The target is a tetratricopeptide repeat protein from Neisseriales, with the sequence: MTILPSILHDQITALLDAGDRLFEKGNDTAALAKYREAEALLPTERERFEASTMVVAAIGDTLFQLAQYPLVIDTLLPALGYPDGEDNPFIHLRLGQSLLETGEEARALAHLAQAFEYGGLDVYEDEDDKYLDFLKARIDF

The starting antibody Fv, numbered sequentially along each chain, is: VH: QVQLVQSGAEVKKPGASVKVSCKAFGYISPYHKMHWVRQAPGQGLEWVGWINPNKGKTNYAQKFQGRVTMTRDTSISTAYMELSRLRSDDTAVYYCARQDLYPFREVIWGQGTMVTVSS VL: DIQMTQSPSSVSASVGDRVTIACRASESLLKALNWYQQRPGKAPQLLIYAASSLASGVPSRFSGSGSGTDFTLTINSLQPEDFATYYCQQYRSLPPTFGGGTKLEIK

The two are predicted to dock like this:
């Protein structure tokens, strides 16, 4: 686990918090802009820093709320190689949902199953029923 | 670096109610649940329920259904657990615990609140 | 509810020893299992999530293994700070349920 210099960490954390406040109010476009500012501060070697996963997860989630599913996939696939990425049920959830929305059902199933395997049923609690229904129809619980 | 700070110890008589608070400090992601877990003296851990602080949705263990109410005040980043019709076997330390969907590899616990129910 | 059975209920060991703690679930959890450490008078602390993944800041002498119904926490080369009570906890389904705990005592 590698941490950022404290000044950079504080700047990124402040931008994430500002984005989260906008996201909670439903202002997804403004939230995305804040998360993109945080992304611009990440070191080039993203895969070395836990902060990269946090920033990229926030961007991917916001793009998902904006229904930009191909961009969600492009954003979150590399994050599987970041710290806390490969076994992160939230990253798999948003990947699986977005793959389903773009019609890639086999890839969607793999990620939705990984989200369930790592995160349990609670990962689906706040999600549209169609995603858990898709999973239940195709795997044994 | 999230920190959870709970309200102080309470002594109650059977039949009363108690309301425990849990205030969060530090960065707060939009996807988290605040869990409440209790531990009777010398005993193991028992889940009471959770609240989604952003949406207000709750889920309670069956044993506490009808006696527990979980609420929040998002303006001060505080969650509450109220337990009514207290009995002596409700004597326990009550913990709040927060797990975010990212980073999933952290669960942050409050320091605990001792609730003593005695005649 | 998913029943969690933990064994042994207590174990005595010396600094430097290897200790193994078992946890069995009444239904398959896949990998949805946490391990917690609780020192006397303190809140629990997450050690392992997803059966085998180390939580933030946890030393590598801790490891978890298993999937399905049978899980193991292993502590290699015990340190003085490791004497505590250990709990497994499933989070596959509501309600989350805990094992009965394993108290690790200095020999």
């Amino acid at each position: 686990m590698t941490i950022l210099p404290s000044i950079l960490h504080d700047q990124i954390t402040a931008l994430l918090d500002a984005g989260d406040r906008l996201f909670e109010k439903g202002n997804d476009t403004a939230a995305l802009a804040k998360y993109r500012e945080a992304e611009a501060l990440l070191p080039t070697e993203r895969e070395r820093f836990e902060a990269s996963t946090m920033v990229v997860a926030a961007i991917g989630d916001t793009l998902f709320q904006l229904a930009q599913y191909p961009l969600v996939i492009d954003t979150l696939l590399p994050a599987l190689g970041y710290p806390d990425g490969e076994d992160n049920p939230f990253i798999h959830l948003r990947l699986g949902q977005s793959l389903l929305e773009t019609g890639e059902e086999a890839r969607a199933l793999a990620h939705l199953a990984q989200a369930f395997e790592y995160g349990g049923l609670d990962v689906y609690e706040d999600e549209d029923d169609k995603y858990l229904d898709f999973l239940k129809a195709r795997i044994d619980f | 670096q999230v920190q959870l700070v709970q309200s102080g110890a309470e002594v109650k008589k059977p039949g009363a109610s108690v309301k425990v608070s849990c205030k969060a400090f530090g960065y707060i992601s939009p996807y988290h649940k605040m869990h409440w877990v209790r531990q009777a003296p010398g005993q193991g851990l028992e889940w009471v329920g959770w609240i989604n602080p952003n949406k207000g949705k709750t889920n309670y263990a069956q044993k506490f259904q009808g006696r527990v109410t979980m609420t929040r005040d998002t303006s001060i980043s505080t969650a509450y657990m109220e337990l009514s019709r207290l009995r002596s076997d409700d004597t326990a330390v009550y913990y709040c615990a927060r797990q975010d969907l990212y980073p999933f590899r952290e669960v942050i616990w409050g320091q605990g609140t001792m609730v003593t129910v005695s005649s | 509810d998913i029943q969690m059975t933990q064994s042994p209920s207590s174990v005595s060991a010396s600094v430097g020893d290897r200790v193994t703690i078992a946890c069995r679930a009444s239904e398959s959890l896949l990998k949805a299992l946490n391990w917690y450490q609780q020192r006397p008078g303190k809140a629990p602390q997450l050690l392992i999530y997803a059966a085998s993944s180390l939580a933030s800041g946890v030393p590598s002498r801790f490891s978890g293994s298993g999937s399905g119904t049978d899980f193991t926490l292993t502590i290699n080369s015990l340190q003085p700070e490791d004497f505590a009570t250990y709990y497994c906890q499933q989070y596959r389904s509501l309600p989350p349920t805990f094992g009965g705990g394993t108290k690790l005592e200095i020999k």

All structures and binding effects here are computed rather than measured, and may be mistaken.

The first design introduces light Pro96→His in CDR-L3, where the proline makes no consistent contact with the target. The substitution is predicted to stabilize the complex and is carried forward as the baseline. The histidine hydrogen-bonds to target Asp122, while heavy Lys33 loses its salt bridge to that residue. Giving an idle position a polar partner probably outweighs this loss.

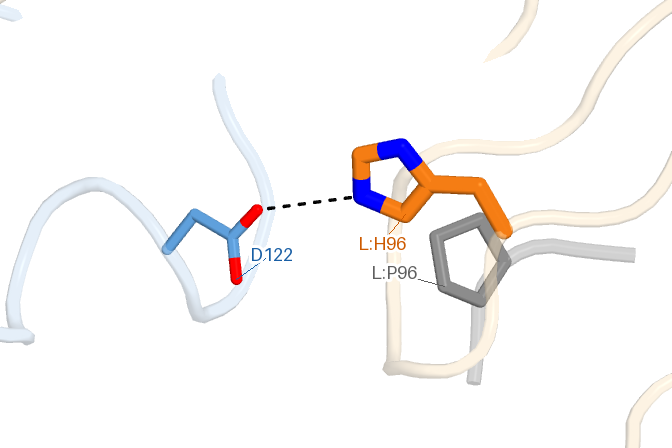
Light Pro96→His beside target Asp122, with the old side chain in gray, the new one in orange and the target in blue. Dashes in these pictures mark polar contacts in a single prediction; the description keeps to bonds found in a majority of the models.

The next design combines heavy Tyr31→Phe in CDR-H1 with light Ala50→Leu in CDR-L2. The tyrosine lies against target Phe23, Asp61 and Phe90 and hydrogen-bonds to Asp61 and Arg94; the alanine touches target Tyr118. With both in place, the modelled binder appears to fall far short of the baseline. The phenylalanine contacts target Ala57, Ala58, Asp61 and Phe90 without hydrogen bonds, and the leucine adds target Asp87. Either may put nonpolar bulk unfavorably near a carboxylate, but their effects cannot be separated.

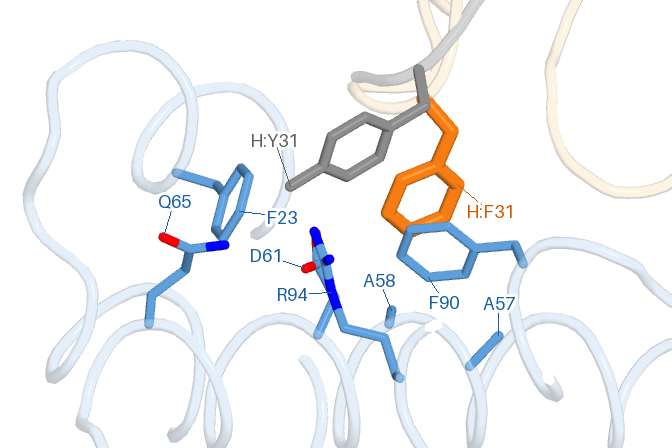
Heavy Tyr31→Phe among target Phe23, Asp61, Phe90 and Arg94.

Heavy Phe104→Lys replaces a CDR-H3 residue that rests on target Pro89 and hydrogen-bonds through its backbone to Asp84. The predicted result is a large loss of binding. The lysine forms salt bridges with target Glu50 and Asp84, but heavy Arg105 loses its bridge to Glu50, and heavy Leu101 leaves target Phe90. New charge pairs seem a poor exchange for hydrophobic packing here.

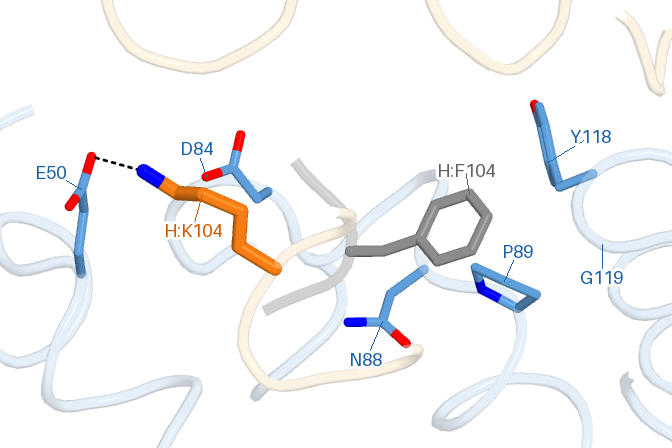
Heavy Phe104→Lys near target Glu50, Asp84 and Pro89.

Heavy Tyr31→Ile changes only the tyrosine that engages target Phe23, Asp61, Phe90 and Arg94. Incorporating it is expected to reduce affinity. Isoleucine merely grazes target Asp61 and Phe90, suggesting that this site needs a longer side chain with a polar tip.

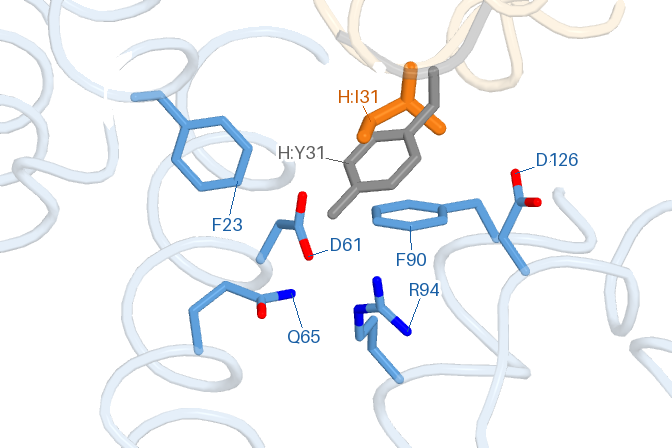
Heavy Tyr31→Ile with target Phe23, Asp61, Phe90 and Arg94.

Light Ser93→Met alters a CDR-L3 residue in marginal contact with target Leu121. All told, the variant is predicted to bind about as well as the baseline and is not kept. The methionine finds no lasting partner, so its extra length probably goes unused.

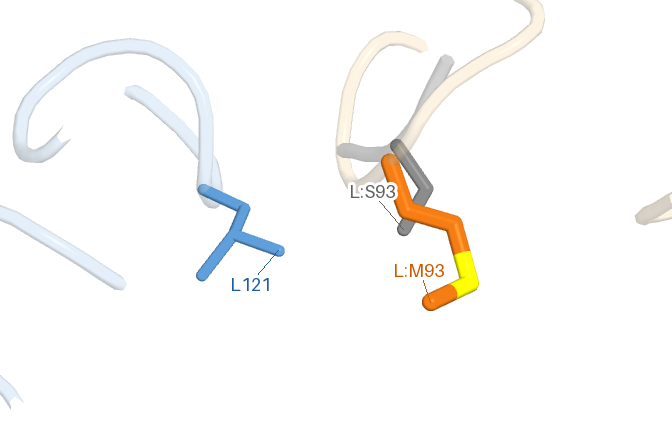
Light Ser93→Met near target Leu121.

Heavy Leu101→Met and Tyr102→Trp come together in CDR-H3. Both original residues touch target Phe90, and the tyrosine also meets Ala57. The pair is computed to destabilize the complex. Methionine adds target Val123 and tryptophan adds target Met54 and Ala58, but heavy Tyr31 loses its hydrogen bond to target Arg94, and heavy Pro103 leaves Met54. The larger side chains may gain contact at their neighbors' expense.

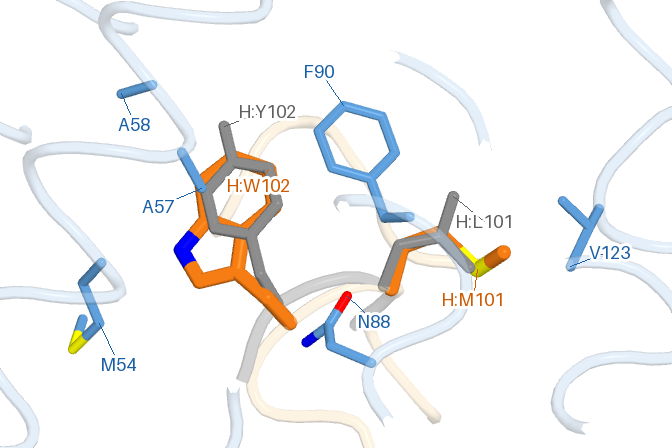
Heavy Leu101→Met and Tyr102→Trp with target Met54, Ala57, Phe90 and Val123.

Heavy Lys57→Tyr replaces a CDR-H2 lysine that lies along target Glu125 and forms a salt bridge with it. With tyrosine in place, the binder is predicted to underperform the baseline. The ring only brushes target Asp126. A flexible, positive side chain likely suits this acidic stretch better.

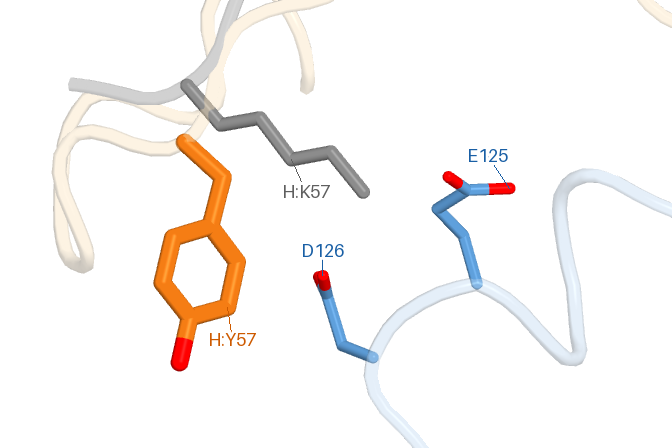
Heavy Lys57→Tyr beside target Glu125 and Asp126.

Heavy Tyr102→Asn is paired with light Leu94→His in CDR-L3. The tyrosine contacts target Ala57 and Phe90, whereas the leucine scarcely reaches target Asp122. The prediction is essentially no change in binding, and the baseline stands. Asparagine hydrogen-bonds to target Asn88, and both the histidine and heavy Trp50 bond to Asp122. These polar gains may offset the lost aromatic packing.

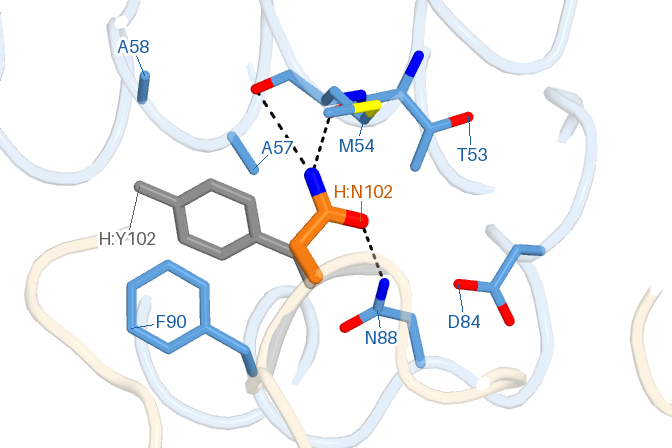
Heavy Tyr102→Asn among target Ala57, Asn88 and Phe90.

Another design joins heavy Phe104→Pro to light Leu29→Val in CDR-L1. The phenylalanine engages target Pro89 and Asp84, and the leucine lightly touches target Glu117. Incorporating both is expected to reduce affinity sharply. Proline stays against target Pro89 but loses the backbone hydrogen bond to Asp84, while valine has no stable contact. Proline's small, rigid ring may fit the loop poorly, although the valine could contribute.

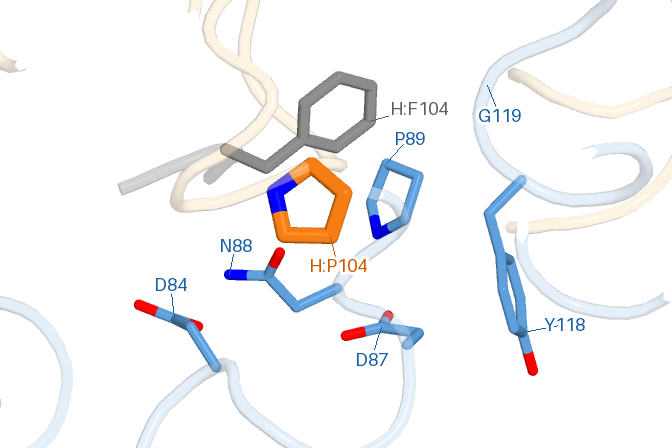
Heavy Phe104→Pro near target Asp84, Asn88 and Pro89.

Heavy Tyr31→Arg and Tyr102→Phe replace two tyrosines, the first contacting target Phe23, Asp61, Phe90 and Arg94, the second Ala57 and Phe90. Overall, the variant is predicted to bind more strongly, and both substitutions join light His96 in the baseline. Arginine forms salt bridges with target Asp20 and Asp61, hydrogen-bonds to Tyr35 and Thr62, and still lies against Phe23 and Phe90. Phenylalanine settles among target Thr53, Met54, Ala57, Asn88 and Ile91. A long cation plausibly suits the acidic site and a plain ring the less polar one, though neither substitution is tested alone.

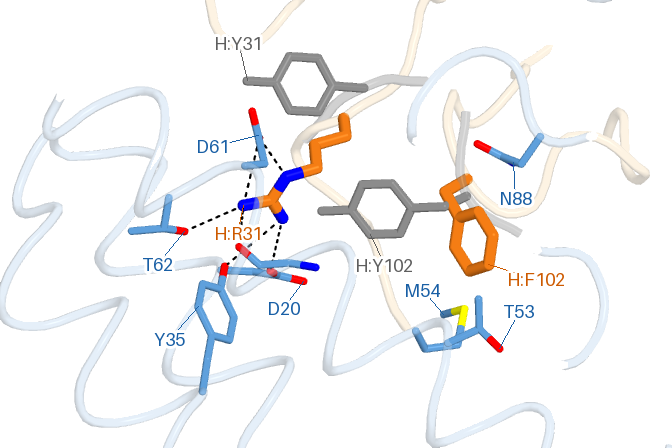
Heavy Tyr31→Arg and Tyr102→Phe with target Asp20, Tyr35, Met54, Asp61, Thr62 and Asn88.

Heavy Lys55→Phe in CDR-H2 accompanies light Arg92→Glu in CDR-L3. The lysine hydrogen-bonds to the backbone of target Asp126 and sits near the similarly charged Arg94. The light-chain arginine touches target Phe116 and shares a backbone hydrogen bond with Leu121. With both in place, the modelled binder appears weaker than the baseline. Phenylalanine disengages, whereas glutamate keeps the old contacts and adds target Gly120. The cost may lie in the lost hydrogen bond or in shedding positive charge opposite an acidic target.

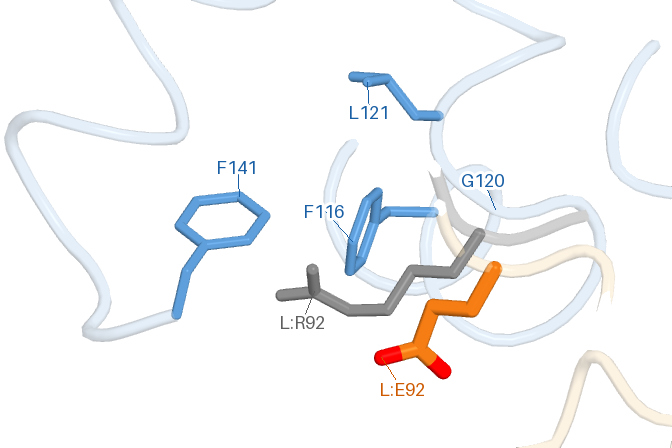
Light Arg92→Glu with target Phe116, Gly120 and Leu121.

Heavy Pro103→Leu changes a CDR-H3 residue with no persistent target contact in this baseline. The computed effect on binding is negligible, so proline is retained. Leucine reaches target Glu50, Thr53 and Met54, but heavy Arg31 loses its packing against target Ala58 and Phe90. The gains and losses may cancel.

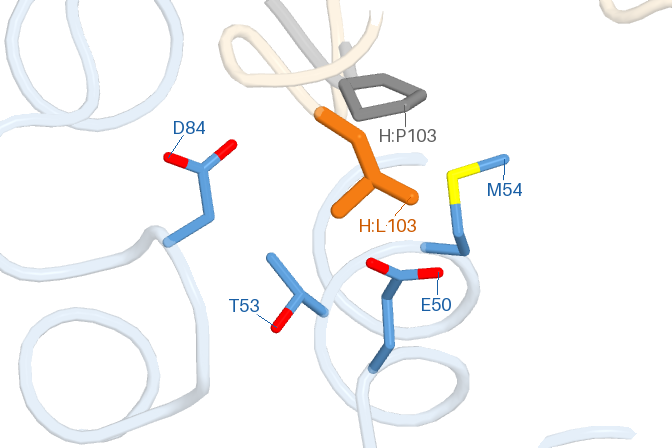
Heavy Pro103→Leu near target Glu50, Thr53 and Met54.

Heavy Phe104→Pro is now made alone, removing the aromatic ring that rests on target Pro89. This substitution is predicted to lower affinity. The proline only skims target Asn88 and Pro89. Together with the lysine result, this suggests that the position needs substantial hydrophobic contact.

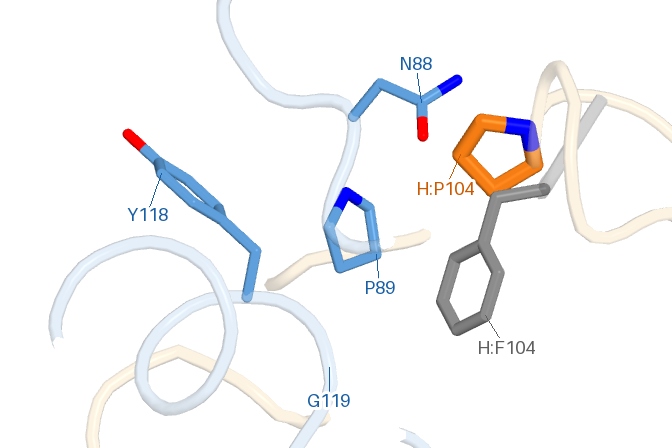
Heavy Phe104→Pro beside target Asn88 and Pro89.

Heavy Pro103→Leu returns with light Leu30→Asn in CDR-L1. The proline has no regular partner, while light Leu30 touches target Phe116 and Glu117. Incorporating the pair is expected to leave affinity about the same, and neither is kept. The new leucine again meets target Glu50, Thr53 and Met54, and asparagine retains only target Glu117. Since the heavy substitution is neutral alone, the contact from light Leu30 to Phe116 seems dispensable.

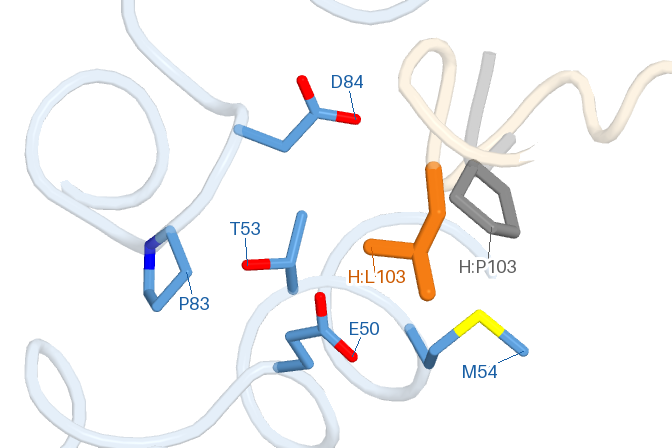
Heavy Pro103→Leu with target Glu50, Thr53, Met54 and Asp84.

Heavy Asn52→Tyr in CDR-H2 is combined with heavy Phe104→Pro. The asparagine touches and hydrogen-bonds to target Asp126, and the phenylalanine covers target Pro89. All told, the variant is predicted to bind far more weakly. Tyrosine meets Asp126 without the hydrogen bond, and proline only grazes target Asn88. The loss exceeds that from proline alone, suggesting that the small, polar asparagine matters too.

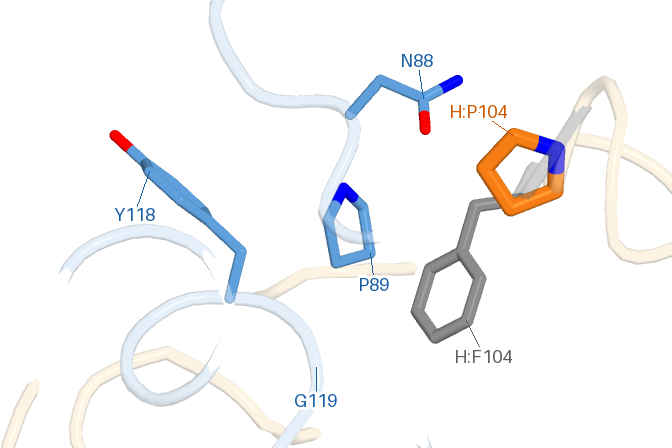
Heavy Phe104→Pro with target Asn88, Pro89 and Tyr118.

Heavy Arg105→Gly in CDR-H3 is paired with light Arg92→Lys. The heavy arginine forms salt bridges with target Glu50 and Asp84, and the light one engages target Phe116 and Leu121. The pair leaves the complex's predicted stability essentially unchanged and is not adopted. Lysine preserves the old contacts, while glycine makes none. New packing of light Tyr91 on target Tyr118 and light His96 on target Asp122 may compensate, but the contacts do not clearly explain why losing the salt bridges costs so little.

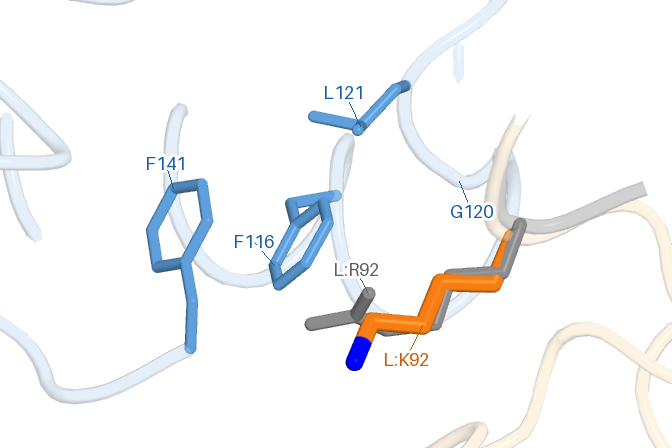
Light Arg92→Lys beside target Phe116 and Leu121.

The best design carries light Pro96→His, heavy Tyr31→Arg and heavy Tyr102→Phe. It is predicted to bind far better than the starting antibody, with a confidently modelled interface. Its sequence is: VH: QVQLVQSGAEVKKPGASVKVSCKAFGYISPRHKMHWVRQAPGQGLEWVGWINPNKGKTNYAQKFQGRVTMTRDTSISTAYMELSRLRSDDTAVYYCARQDLFPFREVIWGQGTMVTVSS VL: DIQMTQSPSSVSASVGDRVTIACRASESLLKALNWYQQRPGKAPQLLIYAASSLASGVPSRFSGSGSGTDFTLTINSLQPEDFATYYCQQYRSLPHTFGGGTKLEIK

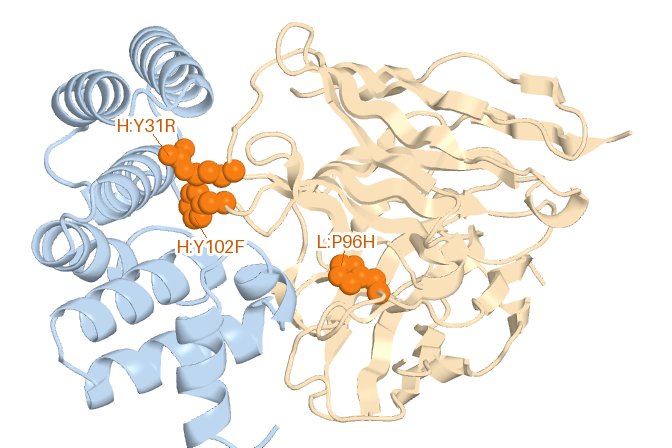
The final complex, with the target in pale blue, the binder in pale orange and the substituted side chains as orange spheres.

Against this target, the predictions favor polar partners for the acidic residues alongside well-fitted hydrophobic groups. Light 96 benefits from a histidine that hydrogen-bonds to target Asp122. Heavy 31 and 102 do best as a pair, with arginine reaching target Asp20 and Asp61 and phenylalanine lying by target Met54 and Ile91. The predictions also favor keeping heavy Phe104 on target Pro89, heavy Lys57 by target Glu125 and, less directly, heavy Asn52 by target Asp126. They disfavor nonpolar residues at heavy 31, lysine or proline at heavy 104, and aromatic replacements for the polar CDR-H2 residues. Added bulk at light 93 or heavy 103 brings no predicted benefit, even where it creates new contacts.